Designing a minibinder against a Burkholderiales DUF2314 protein

The target is a DUF2314 domain-containing protein from Burkholderiales. Its site combines a sheet edge, running from K64 to W70, with a neighboring stretch that includes E86, R90 and F91, and a helical patch bearing E130, Y145 and W146. All structures and binding changes here come from a prediction model and its interface score, not from experiments.

Target sequence: MRRMKNLDRFAQFSVLALTSFCCQAQLNTPYASAQENIKYFNEALAQPEKSDHFRILVEVQRGKLSEHFWLNRVRLDGNVYVAKLETVPRFATDLKLGQELRVEAKDVRDWNYQDRVTRTIYGHFNTCAEFKALPPEEATEQMSYWNVACKPKK

The 65-residue starting binder, our first working design: MSEERRIRVTVYYVDKNGRVLRVEEEEYPENSPYSAIKVRDEDGRIVIRARRVPNAPDKLIVEVY

In silico complex, binder last:
């Protein structure tokens, strides 16, 4: 073995840098998790006899503010989601309850749907991140109350 | 099938210390998702966040930062 102490130091730096990067990537993620798993939403959407209550979360800019909205009654039109605003906006008041919006997949910030038989809700990546910030007993209580699995359905 | 049932909710606007600023009534879908409703400023900071109250589907907390 060559005795090059500098190579050992370089190897140690490389390992530390990779470890730091992996940890940061894991911390940045409910929007990314929703995007990474959107194929499961699309699969469920194609089987409306098995699941219902399809929703997507979008973000709309108005002036200096952006506002998130859940849209419901989701369908696919080619590669575009078509869905209806389910709440009255607080700032984007040009949008009306029940208004239909067209949303590209890259603009979906979250999603959820419900199994028709078990009534379990899948998705909800942002909500589930908030549950994980609670003490474990409280997180379990919230997931049980809202019937949210906090994992994709495989 | 048809639209999800809508329920009347009491909306509590609270400041960062939990002090109630305003109370309103709104209509919400019965199974509306807990808490992903947010408003952000131009720097990405959350300035408003809505959350549901545990075991109280007729209540919504809107935190104003």
């Amino acid at each position: 073995m060559r005795r090059m102490k500098n190579l050992d130091r370089f190897a140690q730096f490389s390992v530390l840098a990779l470890t730091s990067f992996c940890c940061q990537a894991q911390l940045n993620t409910p929007y990314a998790s929703a995007q990474e798993n959107i194929k499961y939403f699309n699969e469920a959407l194609a089987q409306p006899e098995k699941s219902d209550h399809f929703r997507i979360l979008v973000e709309v800019q108005r002036g200096k503010l952006s506002e998130h909205f859940w849209l419901n009654r989701v369908r696919l039109d080619g590669n575009v989601y078509v869905a209806k605003l389910e709440t009255v906006p607080r700032f984007a008041t040009d949008l009306k309850l029940g208004q239909e919006l067209r949303v590209e997949a890259k603009d979906v910030r979250d999603w959820n749907y419900q199994d028709r038989v078990t009534r379990t809700i899948y998705g909800h990546f942002n909500t589930c991140a908030e549950f994980k910030a609670l003490p474990p007993e409280e997180a379990t209580e919230q997931m049980s109350y809202w019937n949210v699995a906090c994992k994709p359905k495989k | 099938m048809s639209e999800e049932r809508r329920i009347r909710v009491t909306v509590y606007y609270v400041d960062k210390n939990g002090r109630v600023l305003r109370v309103e009534e709104e209509e919400y879908p019965e199974n509306s998702p807990y808490s992903a409703i947010k408003v952000r400023d131009e720097d990405g900071r959350i300035v408003i966040r809505a959350r549901r109250v545990p075991n109280a589907p007729d209540k919504l907390i809107v935190e104003v930062y």

The first mutant is V39N+R52E. V39, on the binder's third strand, rests against target L65, E67 and F91, and loop residue R52 lies on target W146. The pair is predicted to destabilize the complex severely. The model cannot place the binder with confidence. Putting polar or acidic groups against these greasy surfaces is plausibly costly, though either swap could be responsible.

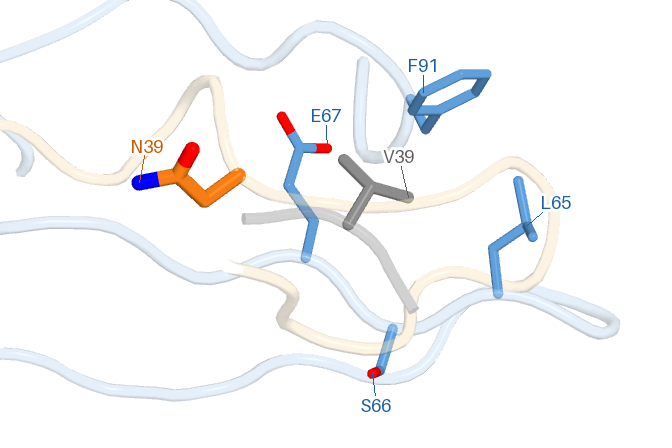
V39N laid onto the earlier pose near target L65, E67 and F91, with the old side chain gray, the new one orange and target residues blue. Only one of the repeated predictions is pictured each time, with dashes for its possible hydrogen bonds; the description keeps to bonds found in a majority of the models.

R40G changes the next residue along that strand, whose backbone pairs with target S66 and which also hydrogen-bonds to target Y31. Computed binding goes down sharply, and no reliable pose emerges. Glycine is a poor strand former, so it may loosen the segment that pairs with the target's sheet.

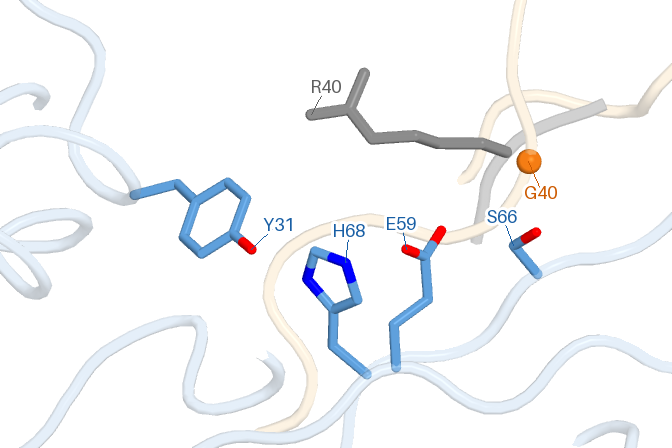
R40G with target Y31, E59, S66 and H68.

In E3K+D41F, both sites are in binder loops: E3 forms a salt bridge with target R73, while D41 only grazes target K64 and L65. This mutant is inferior by the score. Its pose is uncertain, but lysine facing arginine would turn an attraction into a repulsion. The phenylalanine's share is unknown.

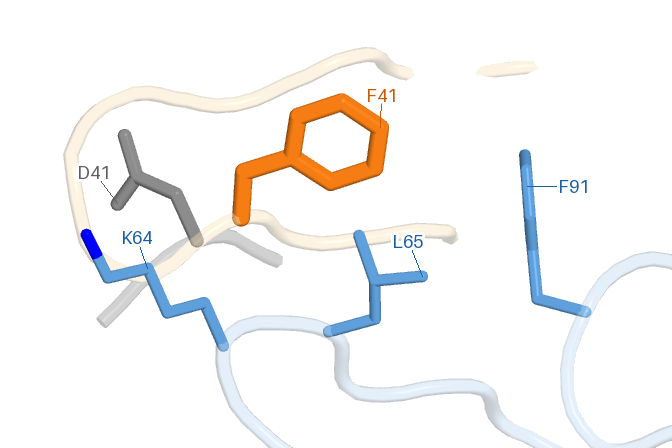
D41F with target K64, L65 and F91.

E4K+P33K also alters two loops. Binder E4 touches target H53 and pairs with R55, and binder P33 nestles against target R55, W70 and H124. Predicted binding is greatly reduced, again without a dependable pose. Both swaps would bring positive charge toward R55, and one removes a compact, rigid ring, so there are several plausible causes.

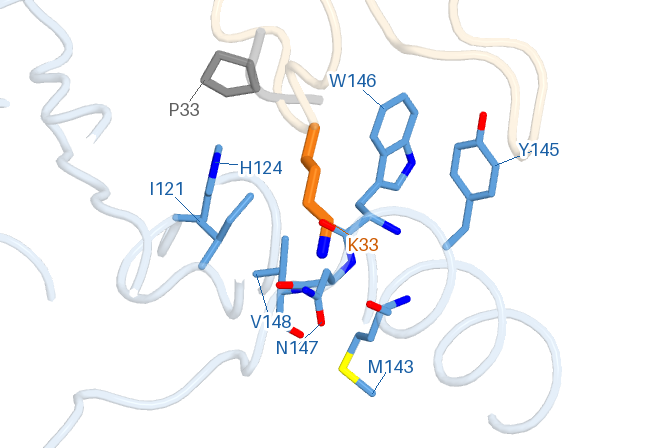
P33K laid onto the earlier pose, near target H124, Y145 and W146.

S2E+S35E replaces two loop serines. S2 has no lasting contact, and S35 just brushes target T127 and E130. Computed binding goes up substantially, and this becomes the working design. E35 makes a backbone hydrogen bond to target W70, despite lying near the like-charged E130, while E2 only skims target R116. Binder Y34 gains a hydrogen bond to target E130, and binder N31 one to H53, although E3 loses its salt bridge. A better-seated loop may explain the gain, but neither swap can be credited alone.

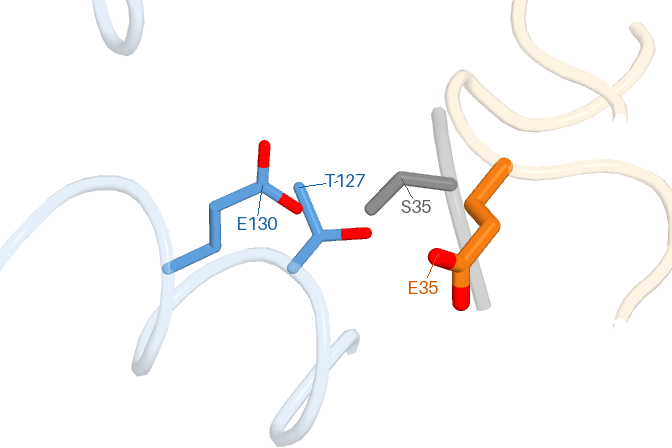
S35E with target T127 and E130.

R6W+E26Q takes in the binder's first two strands. R6 hydrogen-bonds to the backbone of target E86 and leans on L97, and E26 forms a salt bridge with target R90. The mutant is far inferior by the score. Tryptophan lies against E86 and L97 without the hydrogen bond, and glutamine hardly reaches R90. The added packing seems a poor trade for the polar contacts.

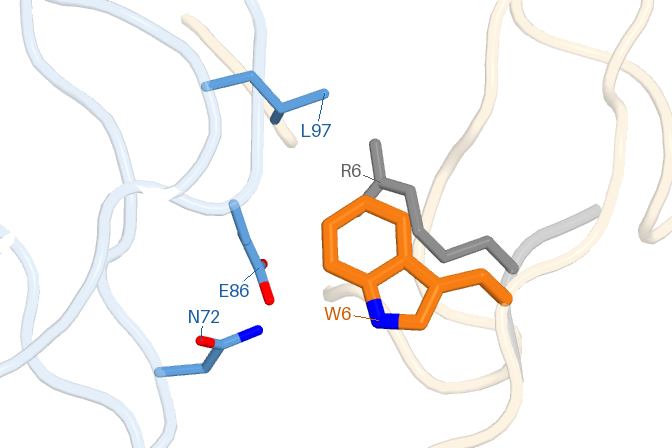
R6W with target N72, E86 and L97.

R40V returns to the third strand, where the arginine's only steady contact is now its backbone pairing with target S66. The swap is predicted to stabilize the complex and is carried forward. Valine keeps the pairing and adds packing against S66, and binder K38 settles onto target H68. Beta-branched residues favor strands, which would explain why valine helps where glycine hurts.

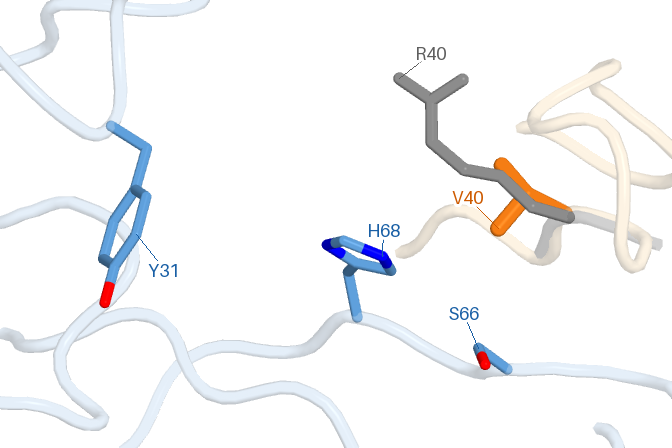
R40V with target Y31, S66 and H68.

R6W+E26D again alters the binder arginine that meets target E86 and L97, along with the glutamate paired to target R90. Predicted binding is much reduced. W6 retains only L97, and D26 finds no stable partner. Keeping the negative charge does not rescue this mutant, perhaps because aspartate is shorter, though the tryptophan clouds the comparison.

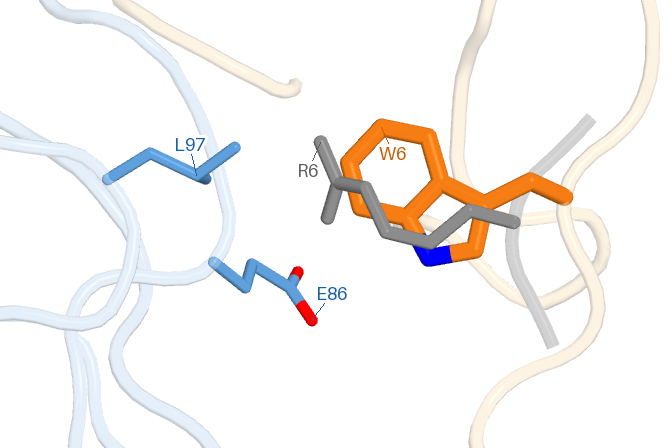
R6W with target E86 and L97.

E26D+S32R shortens the same partner of target R90 and replaces binder S32, a loop residue in slight contact with target R55. Computed binding drops steeply. This time D26 does reach R90, but R32 lies against target H53 and R55, bringing positive charges together. The binder shifts, N31 loses its hydrogen bond to R55, and P33 leaves R55 and W70. Repulsion and crowding at the loop are a reasonable suspicion.

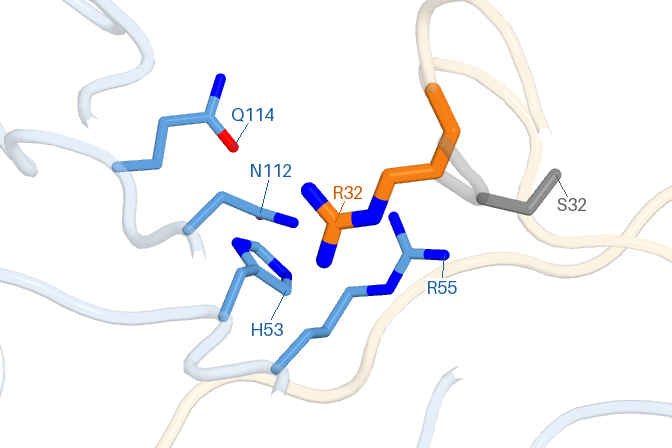
S32R with target H53, R55, N112 and Q114.

In D41N+N55F, binder D41 sits at the fringe of target K64 and L65, while loop residue N55 rests on target Y145 and makes a backbone hydrogen bond to it. A large destabilization is predicted. N41 remains peripheral, and F55 contacts target E141 and Y145 without that bond. Binder N31 and P33 also let go of target R55, so the bulky ring may disturb the fit more widely.

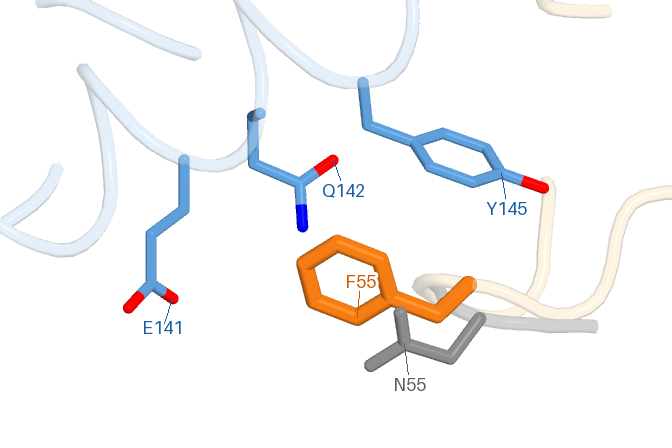
N55F with target E141, Q142 and Y145, the old binder laid onto the new pose.

E26Q+V40A neutralizes the binder's partner for target R90 and trims the valine lying on target S66. By the score it is markedly inferior. Q26 scarcely touches R90, and A40 keeps the backbone pairing but loses the packing. The pose moves, and binder P33 and E35 lose target W70. A lost charge pair and a weaker strand former could both contribute.

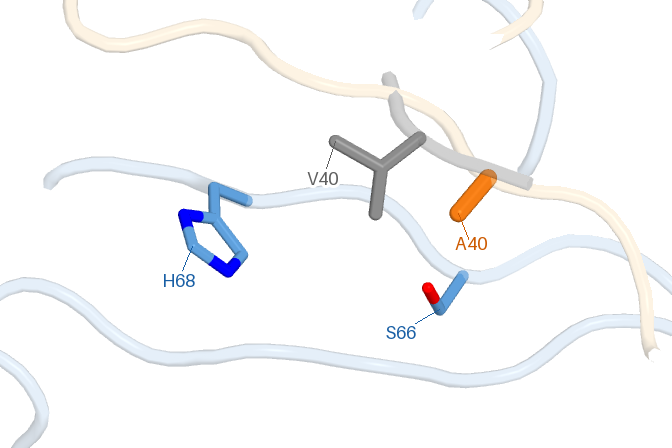
V40A with target S66 and H68.

Y28L+I37Y concerns binder Y28, on the second strand against target T87, and I37, on the third against target E67 and R90. Predicted binding is improved, and the working design takes both swaps. L28 retains little contact with T87, whereas Y37 lies against target F69 and R90 and hydrogen-bonds to R90. Tyrosine suits a spot offering both an aromatic ring and an arginine, although the smaller leucine may also help by making room.

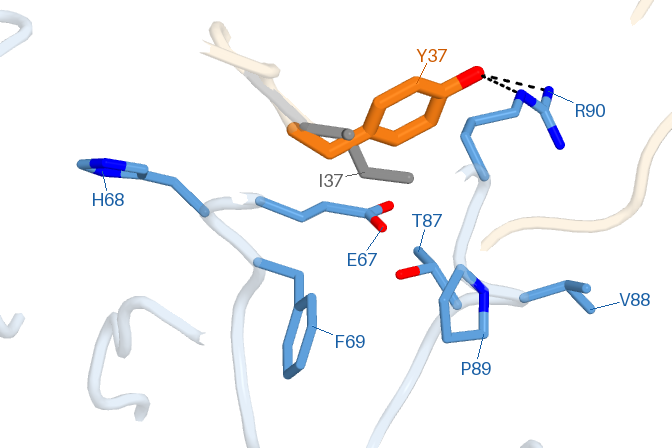
I37Y with target E67, F69, T87 and R90.

Y37I+V40R restores two original residues, replacing the tyrosine on target F69 and R90 and the valine on target S66. Computed binding goes down. I37 returns to E67 and R90 without the hydrogen bond, R40 keeps only the backbone pairing, and binder K38 stops packing on target H68. This fits the earlier gains without separating the two positions.

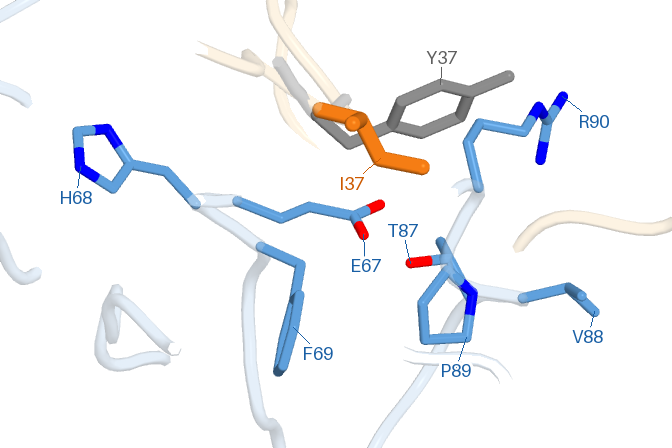
Y37I with target E67, F69, T87 and R90.

Y34H+K38L changes a binder loop tyrosine that covers target T127, F131 and W146 and hydrogen-bonds to E130, plus the strand lysine that pairs with and rests on target H68. The swaps are predicted to destabilize the complex strongly. H34 keeps the packing but not the bond to E130. L38 stays paired with H68 and also meets target L27, as the binder shifts and V40 loses its packing on S66. The missing hydrogen bond or the displaced strand could be responsible.

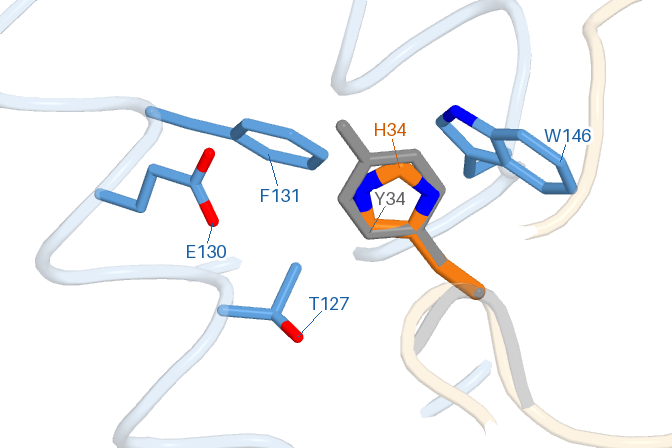
Y34H with target T127, E130, F131 and W146, the old binder laid onto the new pose.

R6V+P54N removes the binder arginine at target E86 and L97 and a loop proline lying on target Y145 and W146. Predicted binding is essentially unchanged, so the working design stays. V6 makes no steady contact, while N54 still rests on Y145 and hydrogen-bonds to target Q142 and W146. Either R6 is dispensable or the new bonds offset its loss, so the earlier R6W results cannot simply be blamed on the missing arginine.

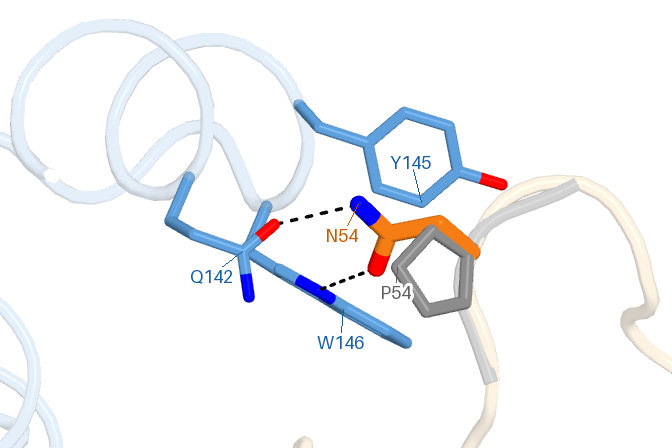
P54N with target Q142, Y145 and W146.

E26Y+R51Q alters binder E26, paired with target R90, and fourth-strand R51, paired with target E130. Computed binding falls a long way. Y26 lies on target V88, Q51 has no regular partner, and binder Y37 loses its hydrogen bond to R90. Giving up charge pairs on both flanks of the site probably outweighs the new packing.

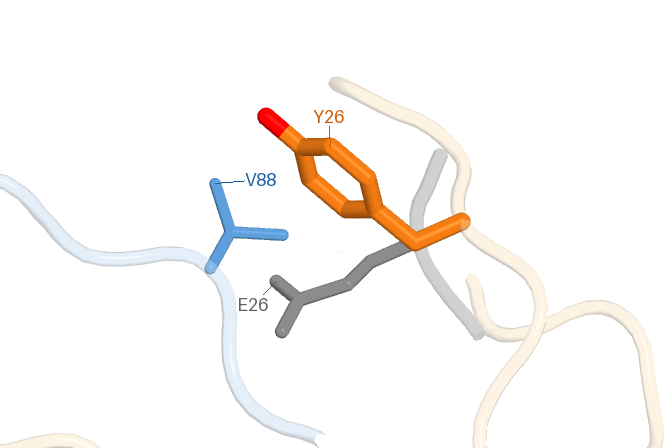
E26Y with target V88, the old binder laid onto the new pose.

E26N+K38Y again replaces the binder's acid at target R90, together with the lysine on target H68. The mutant is inferior by the score. N26 makes only glancing contact with R90, while Y38 preserves the backbone pairing and packs against target L57 and H68. The lost salt bridge is the more visible cost, but the tyrosine's effect is not isolated.

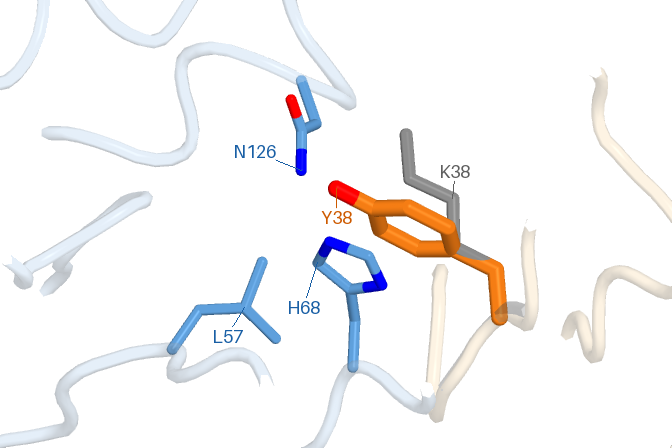
K38Y with target L57, H68 and N126, the old binder laid onto the new pose.

The best design overall carries S2E+Y28L+S35E+I37Y+R40V. It is far superior to the start by the score, and its predicted interface is confident.

Final sequence: MEEERRIRVTVYYVDKNGRVLRVEEEELPENSPYEAYKVVDEDGRIVIRARRVPNAPDKLIVEVY

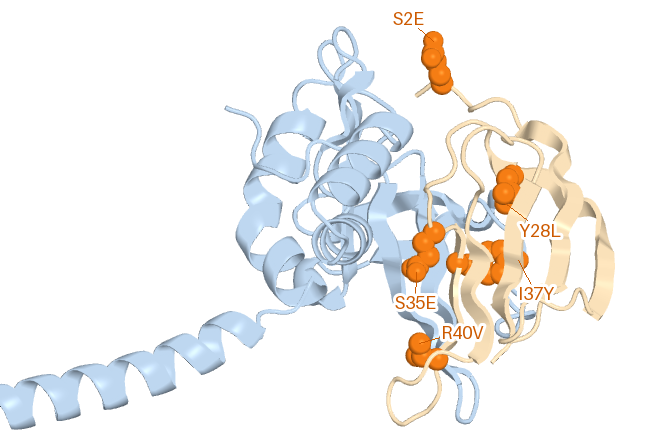
The final complex, with the target pale blue, the binder pale orange and the changed side chains as orange spheres.

The predictions favor a binder strand that pairs through positions 38, 40 and 42 with target H68, S66 and K64. They prefer valine at 40, alongside valine at 39 against target L65 and F91 and tyrosine at 37 against F69 and R90. In the preceding loop, they favor compact P33 on target W70, Y34 reaching the helical patch, and E35, which arrived together with E2. Binder R52, P54 and N55 cover target Y145 and W146, and asparagine at 54 appears tolerable.

Around this core, the favored design matches charges: binder E3, E4 and E26 face target R73, R55 and R90, while binder R49 and R51 face target E130. Glutamate at 26 looks worth keeping, since every mutant replacing it scores lower, though always with a second swap present. The predictions argue against glycine at 40 and, less directly, against alanine there, a polar residue at 39, positive charge near target R55 or R73, and bulky rings that cost hydrogen bonds at binder positions 6 and 55.